# Reading a nanobody interface on ribosomal protein eL31

The target was eL31, an archaeal protein of the large ribosomal subunit. Its site was a largely helical surface, bordered by loops and strands, that mixed polar and hydrophobic side chains.

Target sequence: MEKTTAKKEKKETKVKYTIPLRAAFGAKRNKRANKAVNIVNEFLLRHTKATEIKLDASLNETLWKRGIQKPPRRVTVEVVRDGDKVTASLA

The starting binder was a 122-residue nanobody: QVQLQESGGGLVQPGGSLTLSCAASGYTENIYNTGWFRQAPGKENEGVAAIFSKTGGTTYADSVKGRFTISRDNAKDTVYLRMNSLKPEDTAIYYCASAVYNEERLRYDQYWGQGTQVTVSS

A model of the two together, with the target as the first chain:
Amino acid sequence: MEKTTAKKEKKETKVKYTIPLRAAFGAKRNKRANKAVNIVNEFLLRHTKATEIKLDASLNETLWKRGIQKPPRRVTVEVVRDGDKVTASLA
Amino acid sequence: QVQLQESGGGLVQPGGSLTLSCAASGYTENIYNTGWFRQAPGKENEGVAAIFSKTGGTTYADSVKGRFTISRDNAKDTVYLRMNSLKPEDTAIYYCASAVYNEERLRYDQYWGQGTQVTVSS
């Protein structure tokens, strides 16, 4: 059962996910960031049933910055639905 | 369906400067970011710098902060790496790579250039 965050009771709800990124460490160092972004994108497609995922620029940059330096083992994102699309940002 | 072409590599003395270019062609509208990576002999490939298309934000590896500057010319679909205060440790093949969102597969693909050699030697 998906956990609906209870910030406010509205039609549009914000949901938080903590997404493990451990699988990205199996990729070569120069490809880990791209793998991490795809782990997040695939996770959200699966869990939200949306047809399109839009990663907020700050989230995308965070994943790529950590791929150049040191990737995080997990990331927590906040998801807002807009029709059949969702937008994810750093929580 | 993005092609990347690096240029600007060469031989330079320690303390010198060099500017690398990464020209993108093809389906460039979905480029999310462009980065520079380098590989020195006997070492793993490492990220050097990246620039993000939507925000213009940049990031740098600690080893190059303050010496290298990444920038983008939107009119030419070209990303530059200005390298100042070069050291022998900067000797490597430099590659540019772009992350592109593939709308049909709903995933990000990474495209790479062929690389350009930078050699810092007295």
């Amino acid at each position: 059962m998906e956990k609906t965050t209870a910030k406010k009771e509205k039609k549009e709800t914000k949901v938080k996910y903590t997404i493990p990124l451990r699988a990205a460490f199996g990729a070569k160092r120069n490809k880990r960031a791209n793998k991490a972004v795809n782990i997040v994108n695939e996770f959200l497609l699966r869990h939200t049933k949306a047809t399109e995922i839009k990663l907020d620029a700050s989230l995308n940059e965070t994943l790529w910055k950590r791929g150049i330096q040191k990737p995080p083992r997990r990331v927590t994102v906040e998801v807002v639905r807009d029709g059949d699309k969702v937008t994810a940002s750093l929580a | 369906q993005v092609q990347l072409q690096e240029s600007g590599g060469g031989l330079v003395q320690p303390g010198g400067s060099l500017t690398l270019s990464c020209a993108a062609s093809g389906y460039t509208e979905n480029i999310y970011n462009t980065g520079w990576f380098r590989q020195a002999p006997g070492k793993e490939n490492e990220g050097v710098a990246a620039i993000f298309s939507k925000t213009g934000g940049t990031t740098y590896a600690d080893s190059v902060k303050g010496r290298f500057t990444i920038s983008r010319d939107n009119a030419k679909d070209t990303v530059y790496l200005r390298m100042n205060s070069l050291k022998p440790e900067d000797t490597a093949i430099y590659y540019c790579a772009s992350a592109v969102y593939n709308e049909e597969r709903l995933r990000y693909d990474q495209y790479w250039g062929q690389g350009t050699q930078v050699t810092v030697s007295s």

Residues are numbered sequentially along each chain, not by an antibody scheme. Every structure, and every gain, loss or tie described here, was computed rather than measured. Each design was built from, and compared with, the current lead, initially the starting nanobody.

## 1. Y108I

The binder's Tyr108, in CDR3, lay against target Val37, Asn38, Asn41 and Leu55, while its backbone hydrogen-bonded to Asn34 and Asn38. The prediction flagged Y108I for an affinity loss. No reliable pose emerged; isoleucine, short and branched near the backbone, may have filled this surface poorly.

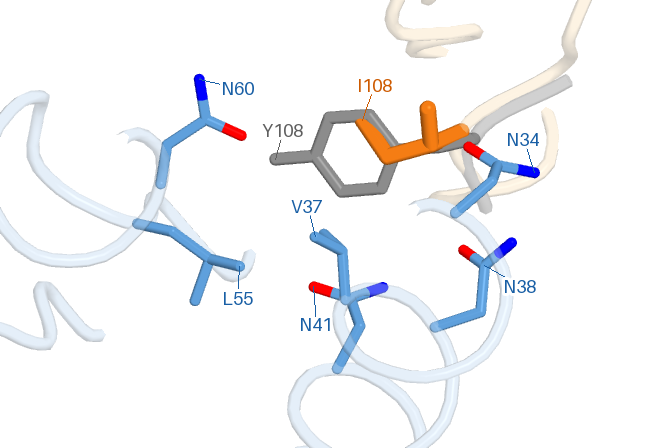
Y108I near target Asn34, Val37, Asn38, Asn41 and Leu55, with the old side chain gray, the new one orange and target residues blue. These views use one predicted model apiece and draw its polar contacts as dashes; the text follows the consensus of the predictions, so the two can differ.

## 2. G57A

The binder's Gly57, in CDR2, only grazed target Glu61. For G57A, expected binding was on par with the current lead's, and the replacement was not kept. Alanine grazed Glu61 too, suggesting room for a methyl group but nothing to gain from it.

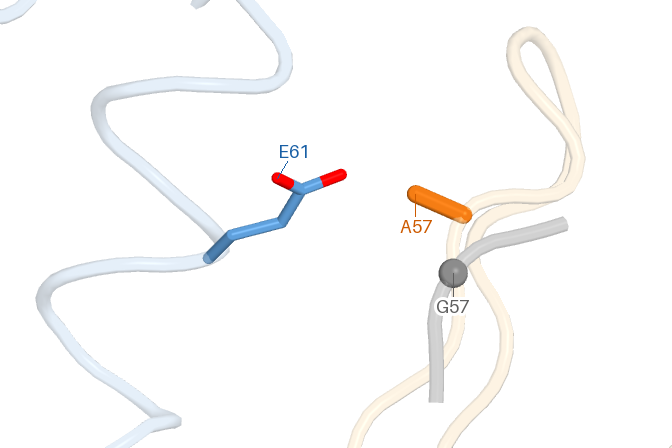
G57A beside target Glu61.

## 3. E103R and Y108M

In CDR3, Glu103 had no lasting target contact, whereas Tyr108 covered the target's Val37 patch. This variant was modelled as an improved binder and became the current lead.

Met108 preserved both backbone hydrogen bonds and packed against target Asn34 and Val37; Arg103 found no stable partner. Binder Glu44 gained contact with target Arg29, Thr59 with Ile68, and Tyr101 with the Ile53 backbone, although Leu106 lost its bond to Asn41. Flexible methionine may fit where isoleucine did not, and arginine may have acted indirectly, but neither can be credited alone.

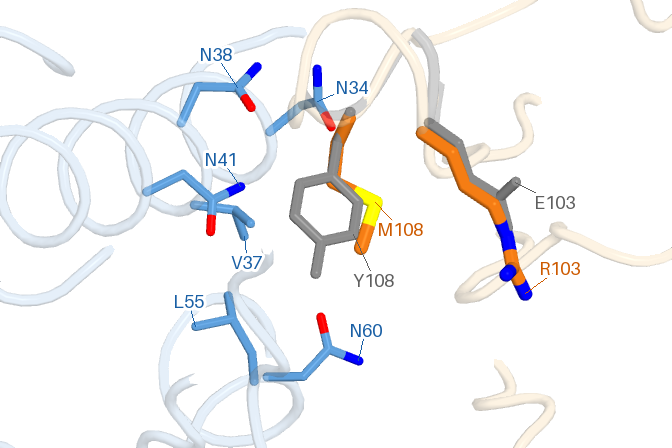
Y108M and E103R, with target Asn34, Val37, Asn38, Asn41 and Leu55.

## 4. N33L and F52N

Asn33, in CDR1, hydrogen-bonded to target Asn60 and touched Trp64; Phe52, in CDR2, rested on target Glu61 and Trp64. After these replacements, the binder was predicted to hold on far more loosely than the current lead. Its placement became uncertain. Losing a hydrogen-bonding amide and an aromatic ring together may have undermined the contacts around Trp64.

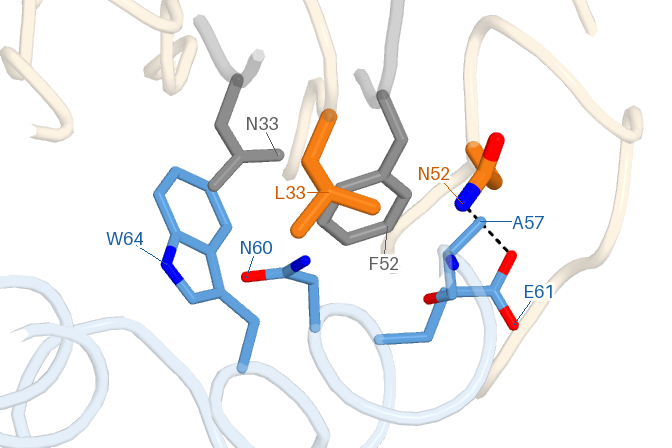
F52N and N33L near target Asn60, Glu61 and Trp64.

## 5. Y32W and Q110N

Tyr32, in CDR1, brushed target Leu55 and Asn60, and Gln110, in CDR3, leaned on target Asn34. A large affinity loss was predicted for the pair, with no dependable pose. Tryptophan may have been too bulky, or asparagine too short to reach.

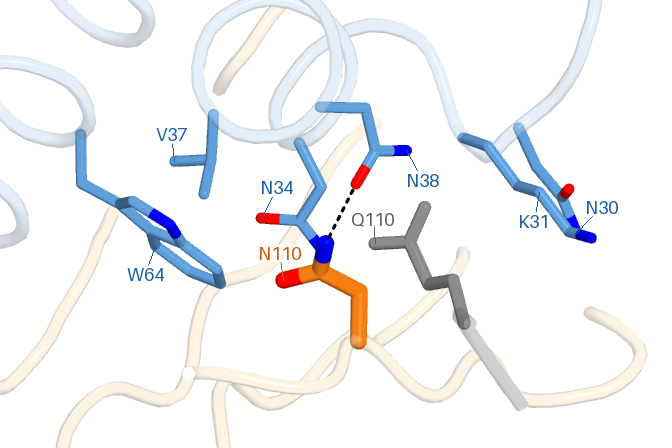
Q110N near target Asn30, Lys31 and Asn34.

## 6. Y101V and M108L

In CDR3, Tyr101 hydrogen-bonded to the target's Ile53 backbone, and Met108 contacted target Asn34 and Val37. Binding was expected to be much weaker than the current lead's, and no pose could be trusted. Valine lacks tyrosine's reach and hydroxyl, while leucine put another branched side chain at 108; either could have mattered.

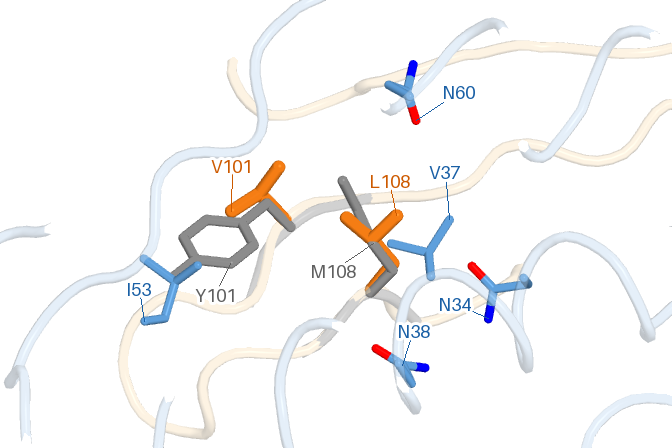
M108L and Y101V, laid onto the earlier design's pose, near target Asn34, Val37, Asn38 and Ile53.

## 7. T59P

Thr59, in CDR2, hydrogen-bonded to the target's Lys65 backbone and packed against Lys65 and Ile68. Variant T59P behaved as a compromised binder in the prediction. Only the Ile68 contact survived, plausibly because proline cannot donate a hydrogen bond and constrains the backbone.

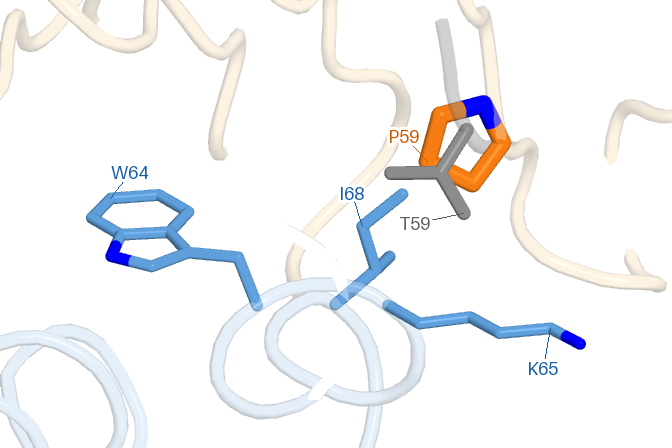
T59P beside target Trp64, Lys65 and Ile68.

## 8. D109Y and Q110H

These CDR3 neighbors both faced target Asn34, Asp109 marginally and Gln110 more closely. With both replaced, the modelled grip was far looser than the current lead's. No convincing pose remained, perhaps because two rings crowded the base of the loop.

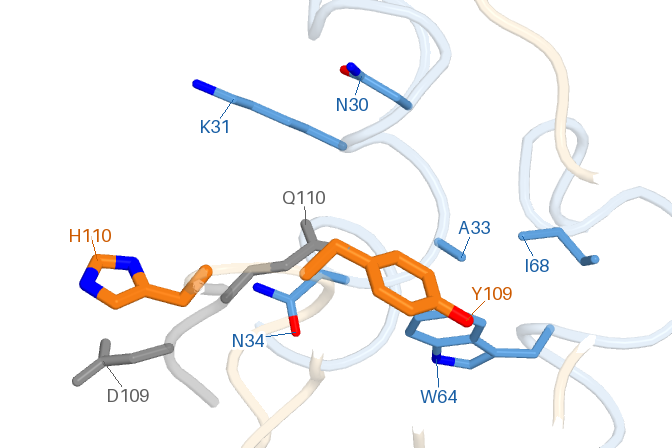
Q110H and D109Y, laid onto the earlier design's pose, near target Asn30, Lys31 and Asn34.

## 9. T59R and Y101S

Binder Thr59 and Tyr101 each hydrogen-bonded to the target's backbone, at Lys65 and Ile53 respectively. The calculation flagged a large affinity loss and gave no reliable pose. Arginine brought positive charge toward Lys65, and serine was probably too short to stand in for tyrosine, but their effects could not be separated.

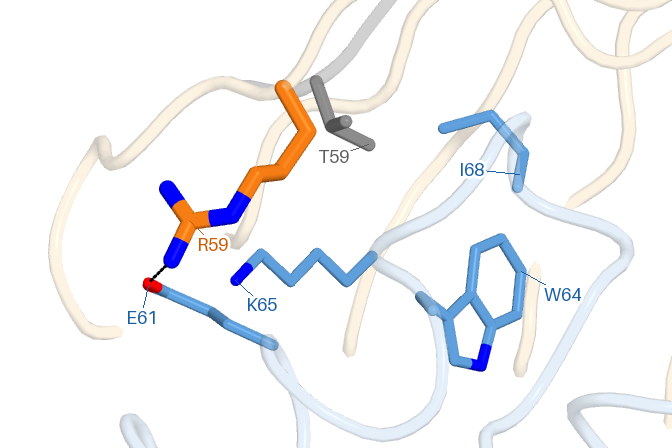
T59R near target Glu61, Trp64, Lys65 and Ile68.

## 10. A99Q

Ala99, early in CDR3, packed against target Trp64. For A99Q, expected binding was stronger than the current lead's, so this design took its place.

Gln99 still touched Trp64, while binder Asn33 no longer did, and the Leu106 backbone regained its hydrogen bond to target Asn41. The longer side chain may have filled space beside the tryptophan better, with an amide suited to the asparagine-rich surroundings.

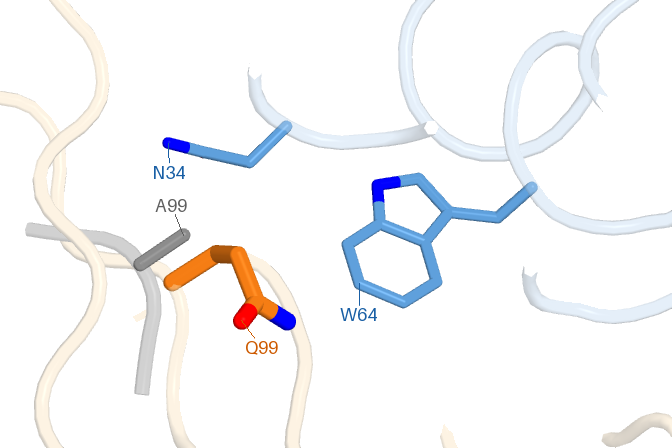
A99Q beside target Asn34 and Trp64.

## 11. Y32E and K54R

Tyr32 now hydrogen-bonded to the target's Leu55 backbone and rested on Ala57 and Asn60. The binder's Lys54, in CDR2, also touched Ala57. This variant was computed to be a poorer binder than the current lead.

Glu32 scarcely reached Asn60. Arg54 kept Ala57 and bonded to the Leu55 backbone, but sat near the target's own Lys54. Binder Asn33 and Leu106 also lost hydrogen bonds. Reduced ring packing and charge repulsion were both plausible costs.

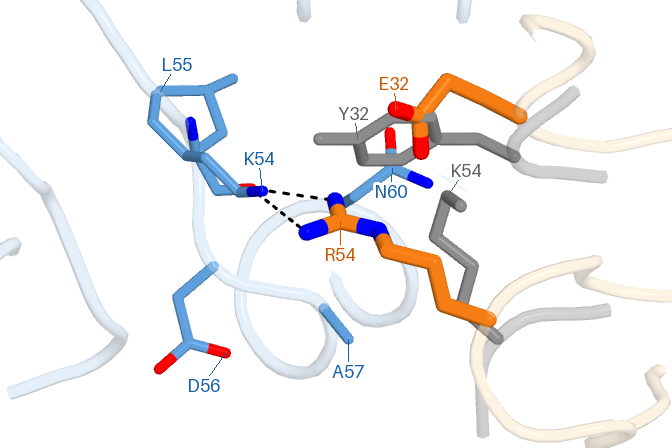
K54R and Y32E near target Lys54, Leu55, Ala57 and Asn60.

## 12. Y32H and T58S

Tyr32 engaged target Leu55, Ala57 and Asn60, whereas Thr58, in CDR2, just skimmed target Lys65. After these replacements, the predicted hold was much looser than the current lead's.

Neither new residue kept a lasting contact. Binder Gln99 gained hydrogen bonds to target Asn34 and Trp64, but Phe37, Thr59 and Met108 each lost packing. Histidine's smaller ring may have fallen short, though T58S could have contributed.

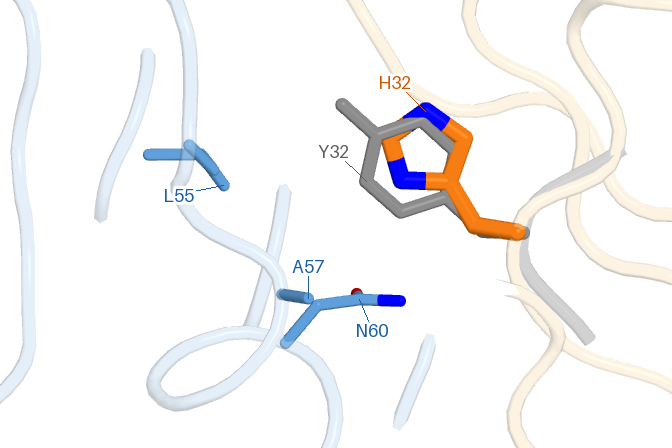
Y32H near target Leu55, Ala57 and Asn60.

## 13. N33Y and D109Y

Binder Asn33 hydrogen-bonded to target Asn60, and Asp109 lay at the fringe of target Asn34. A steep affinity loss was predicted, and the pose became uncertain. Two large rings in place of small polar side chains may have crowded the interface.

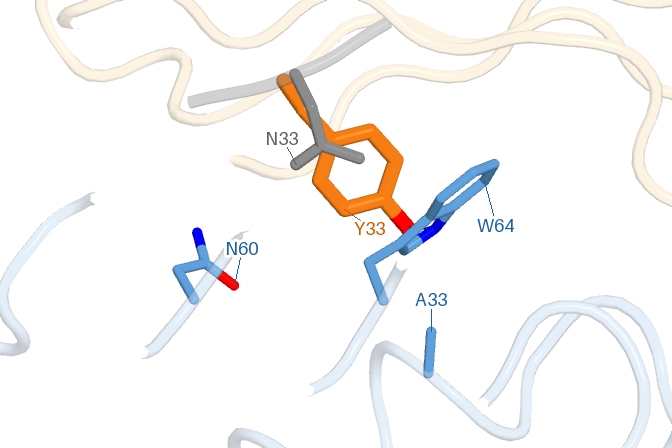
N33Y near target Ala33, Asn60 and Trp64.

## 14. A50L and M108Y

Ala50, in CDR2, hardly reached target Ile68, while Met108 packed against target Asn34 and Val37. Binding was expected to be stronger than the current lead's, and both replacements were carried forward.

Leu50 contacted target Trp64 and Ile68, a natural hydrophobic match. The restored Tyr108 kept the backbone bonds and spanned Val37, Asn41 and Leu55. Binder Gln99 gained hydrogen bonds to target Asn34 and Asn60, while Tyr32 and Asn33 lost theirs. Fuller packing probably helped, though neither replacement was isolated.

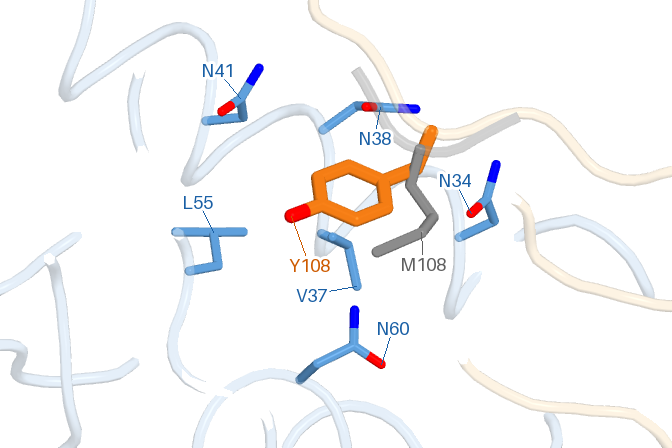
M108Y with target Asn34, Val37, Asn38, Asn41 and Leu55.

## 15. F52D and R107K

Binder Phe52 lay on target Glu61 and Trp64; Arg107, in CDR3, lightly touched target Asn38 and Asn41. The variant was modelled as a severely compromised binder.

The pose shifted. Lys107 formed a salt bridge with target Glu42, but Asp52 only brushed Ala57, and binder Leu50 lost Ile68. Trading a ring for an acid near Glu61 may have outweighed the new bridge.

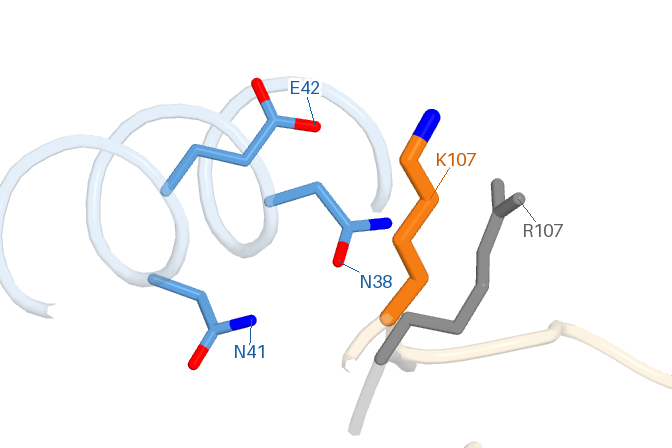
R107K near target Asn38, Asn41 and Glu42.

## 16. F52L and D109Y

Here Phe52, the binder's contact with target Glu61 and Trp64, was replaced along with Asp109, which grazed target Asn34. The binder was predicted to hold on far more loosely than the current lead.

The pose moved again, leaving Leu52 on target Ala57 and Tyr109 still marginal at Asn34. Hydrophobicity alone may not substitute for a ring at 52, but D109Y had appeared in other large losses and remained a suspect.

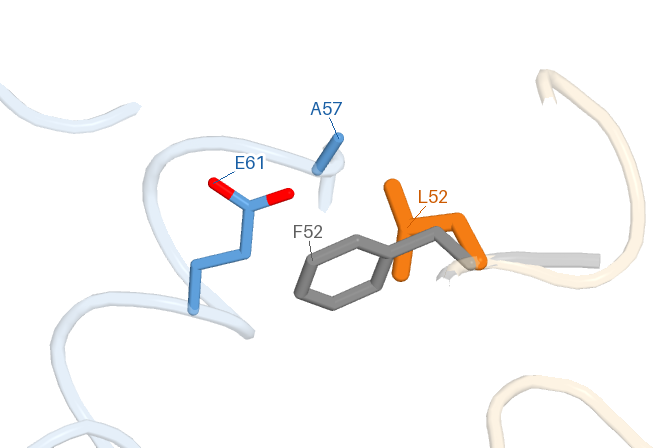
F52L near target Ala57 and Glu61, with the old binder laid onto the new pose.

## 17. Y101V and R103H

Binder Tyr101 now packed on and hydrogen-bonded to target Glu52, while Arg103 sat near the like-charged target Lys85. The prediction flagged a large affinity loss.

Neither new residue held a steady contact, and binder Leu106 moved from target Glu52 to Leu45. Any relief of repulsion was apparently too small to offset the loss, which may have stemmed from removing tyrosine.

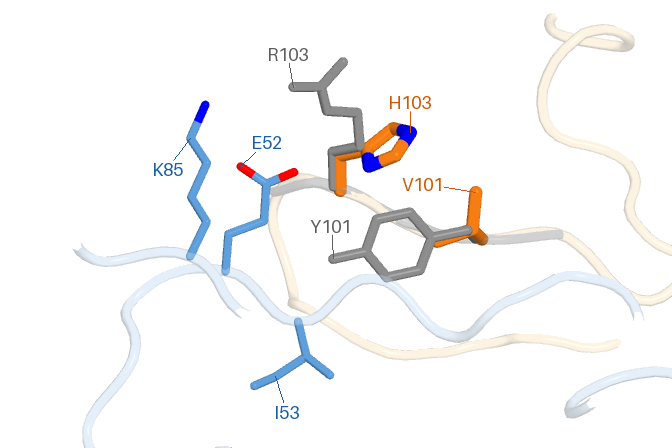
Y101V and R103H near target Glu52, Ile53 and Lys85.

## 18. Y32E

Binder Tyr32 rested on target Asn60. For Y32E alone, expected binding was weaker than the current lead's.

Glutamate only skimmed Asn60. Binder Tyr101 and Leu106 also lost contacts with target Glu52, as did Thr55 with Ala57, suggesting that the tyrosine helped seat the wider interface.

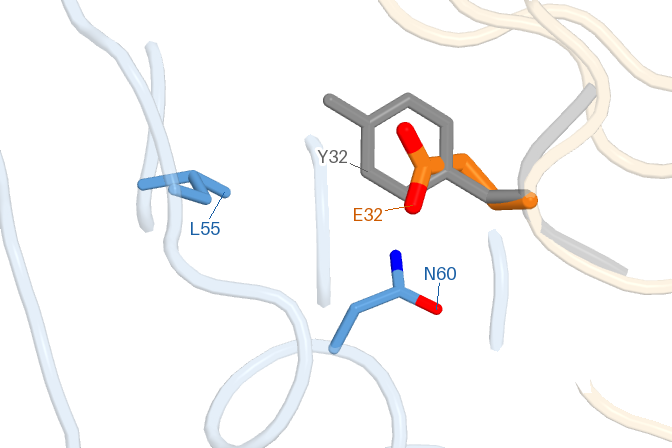
Y32E near target Leu55 and Asn60.

## What the predictions favor

The best design was number 14, carrying A50L, A99Q and E103R, with the original Tyr108 restored. It had a confidently modelled interface and was predicted to bind far better than the start.

Final sequence: QVQLQESGGGLVQPGGSLTLSCAASGYTENIYNTGWFRQAPGKENEGVALIFSKTGGTTYADSVKGRFTISRDNAKDTVYLRMNSLKPEDTAIYYCASQVYNRERLRYDQYWGQGTQVTVSS

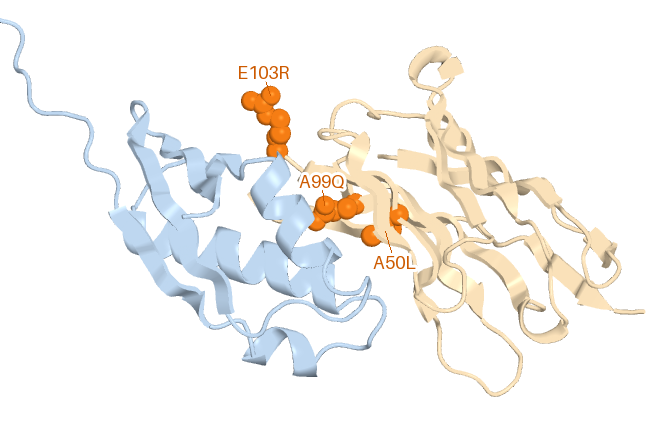
The final complex, with the target pale blue, the binder pale orange and side chains that differ from the start as orange spheres.

Around target Trp64 and Ile68, the predictions favor hydrophobic packing from binder Leu50 and Phe52, a small polar Asn33, and Thr59. Glutamine suits position 99, where it reached both Trp64 and the target's Asn34 and Asn60.

At binder position 108, they favor tyrosine or methionine over target Val37, with the backbone bonded to Asn34 and Asn38. They also favor keeping binder Tyr32 by target Asn60, Tyr101 by Glu52, and Gln110 by Asn34. Arg103 was retained, but its contacts showed no clear benefit.

Single replacements argue against Ile108, Pro59 and Glu32 in the binder. Paired replacements, less conclusively, warn against changing Asn33, Phe52, Tyr101 or Gln110, or putting tyrosine at 109.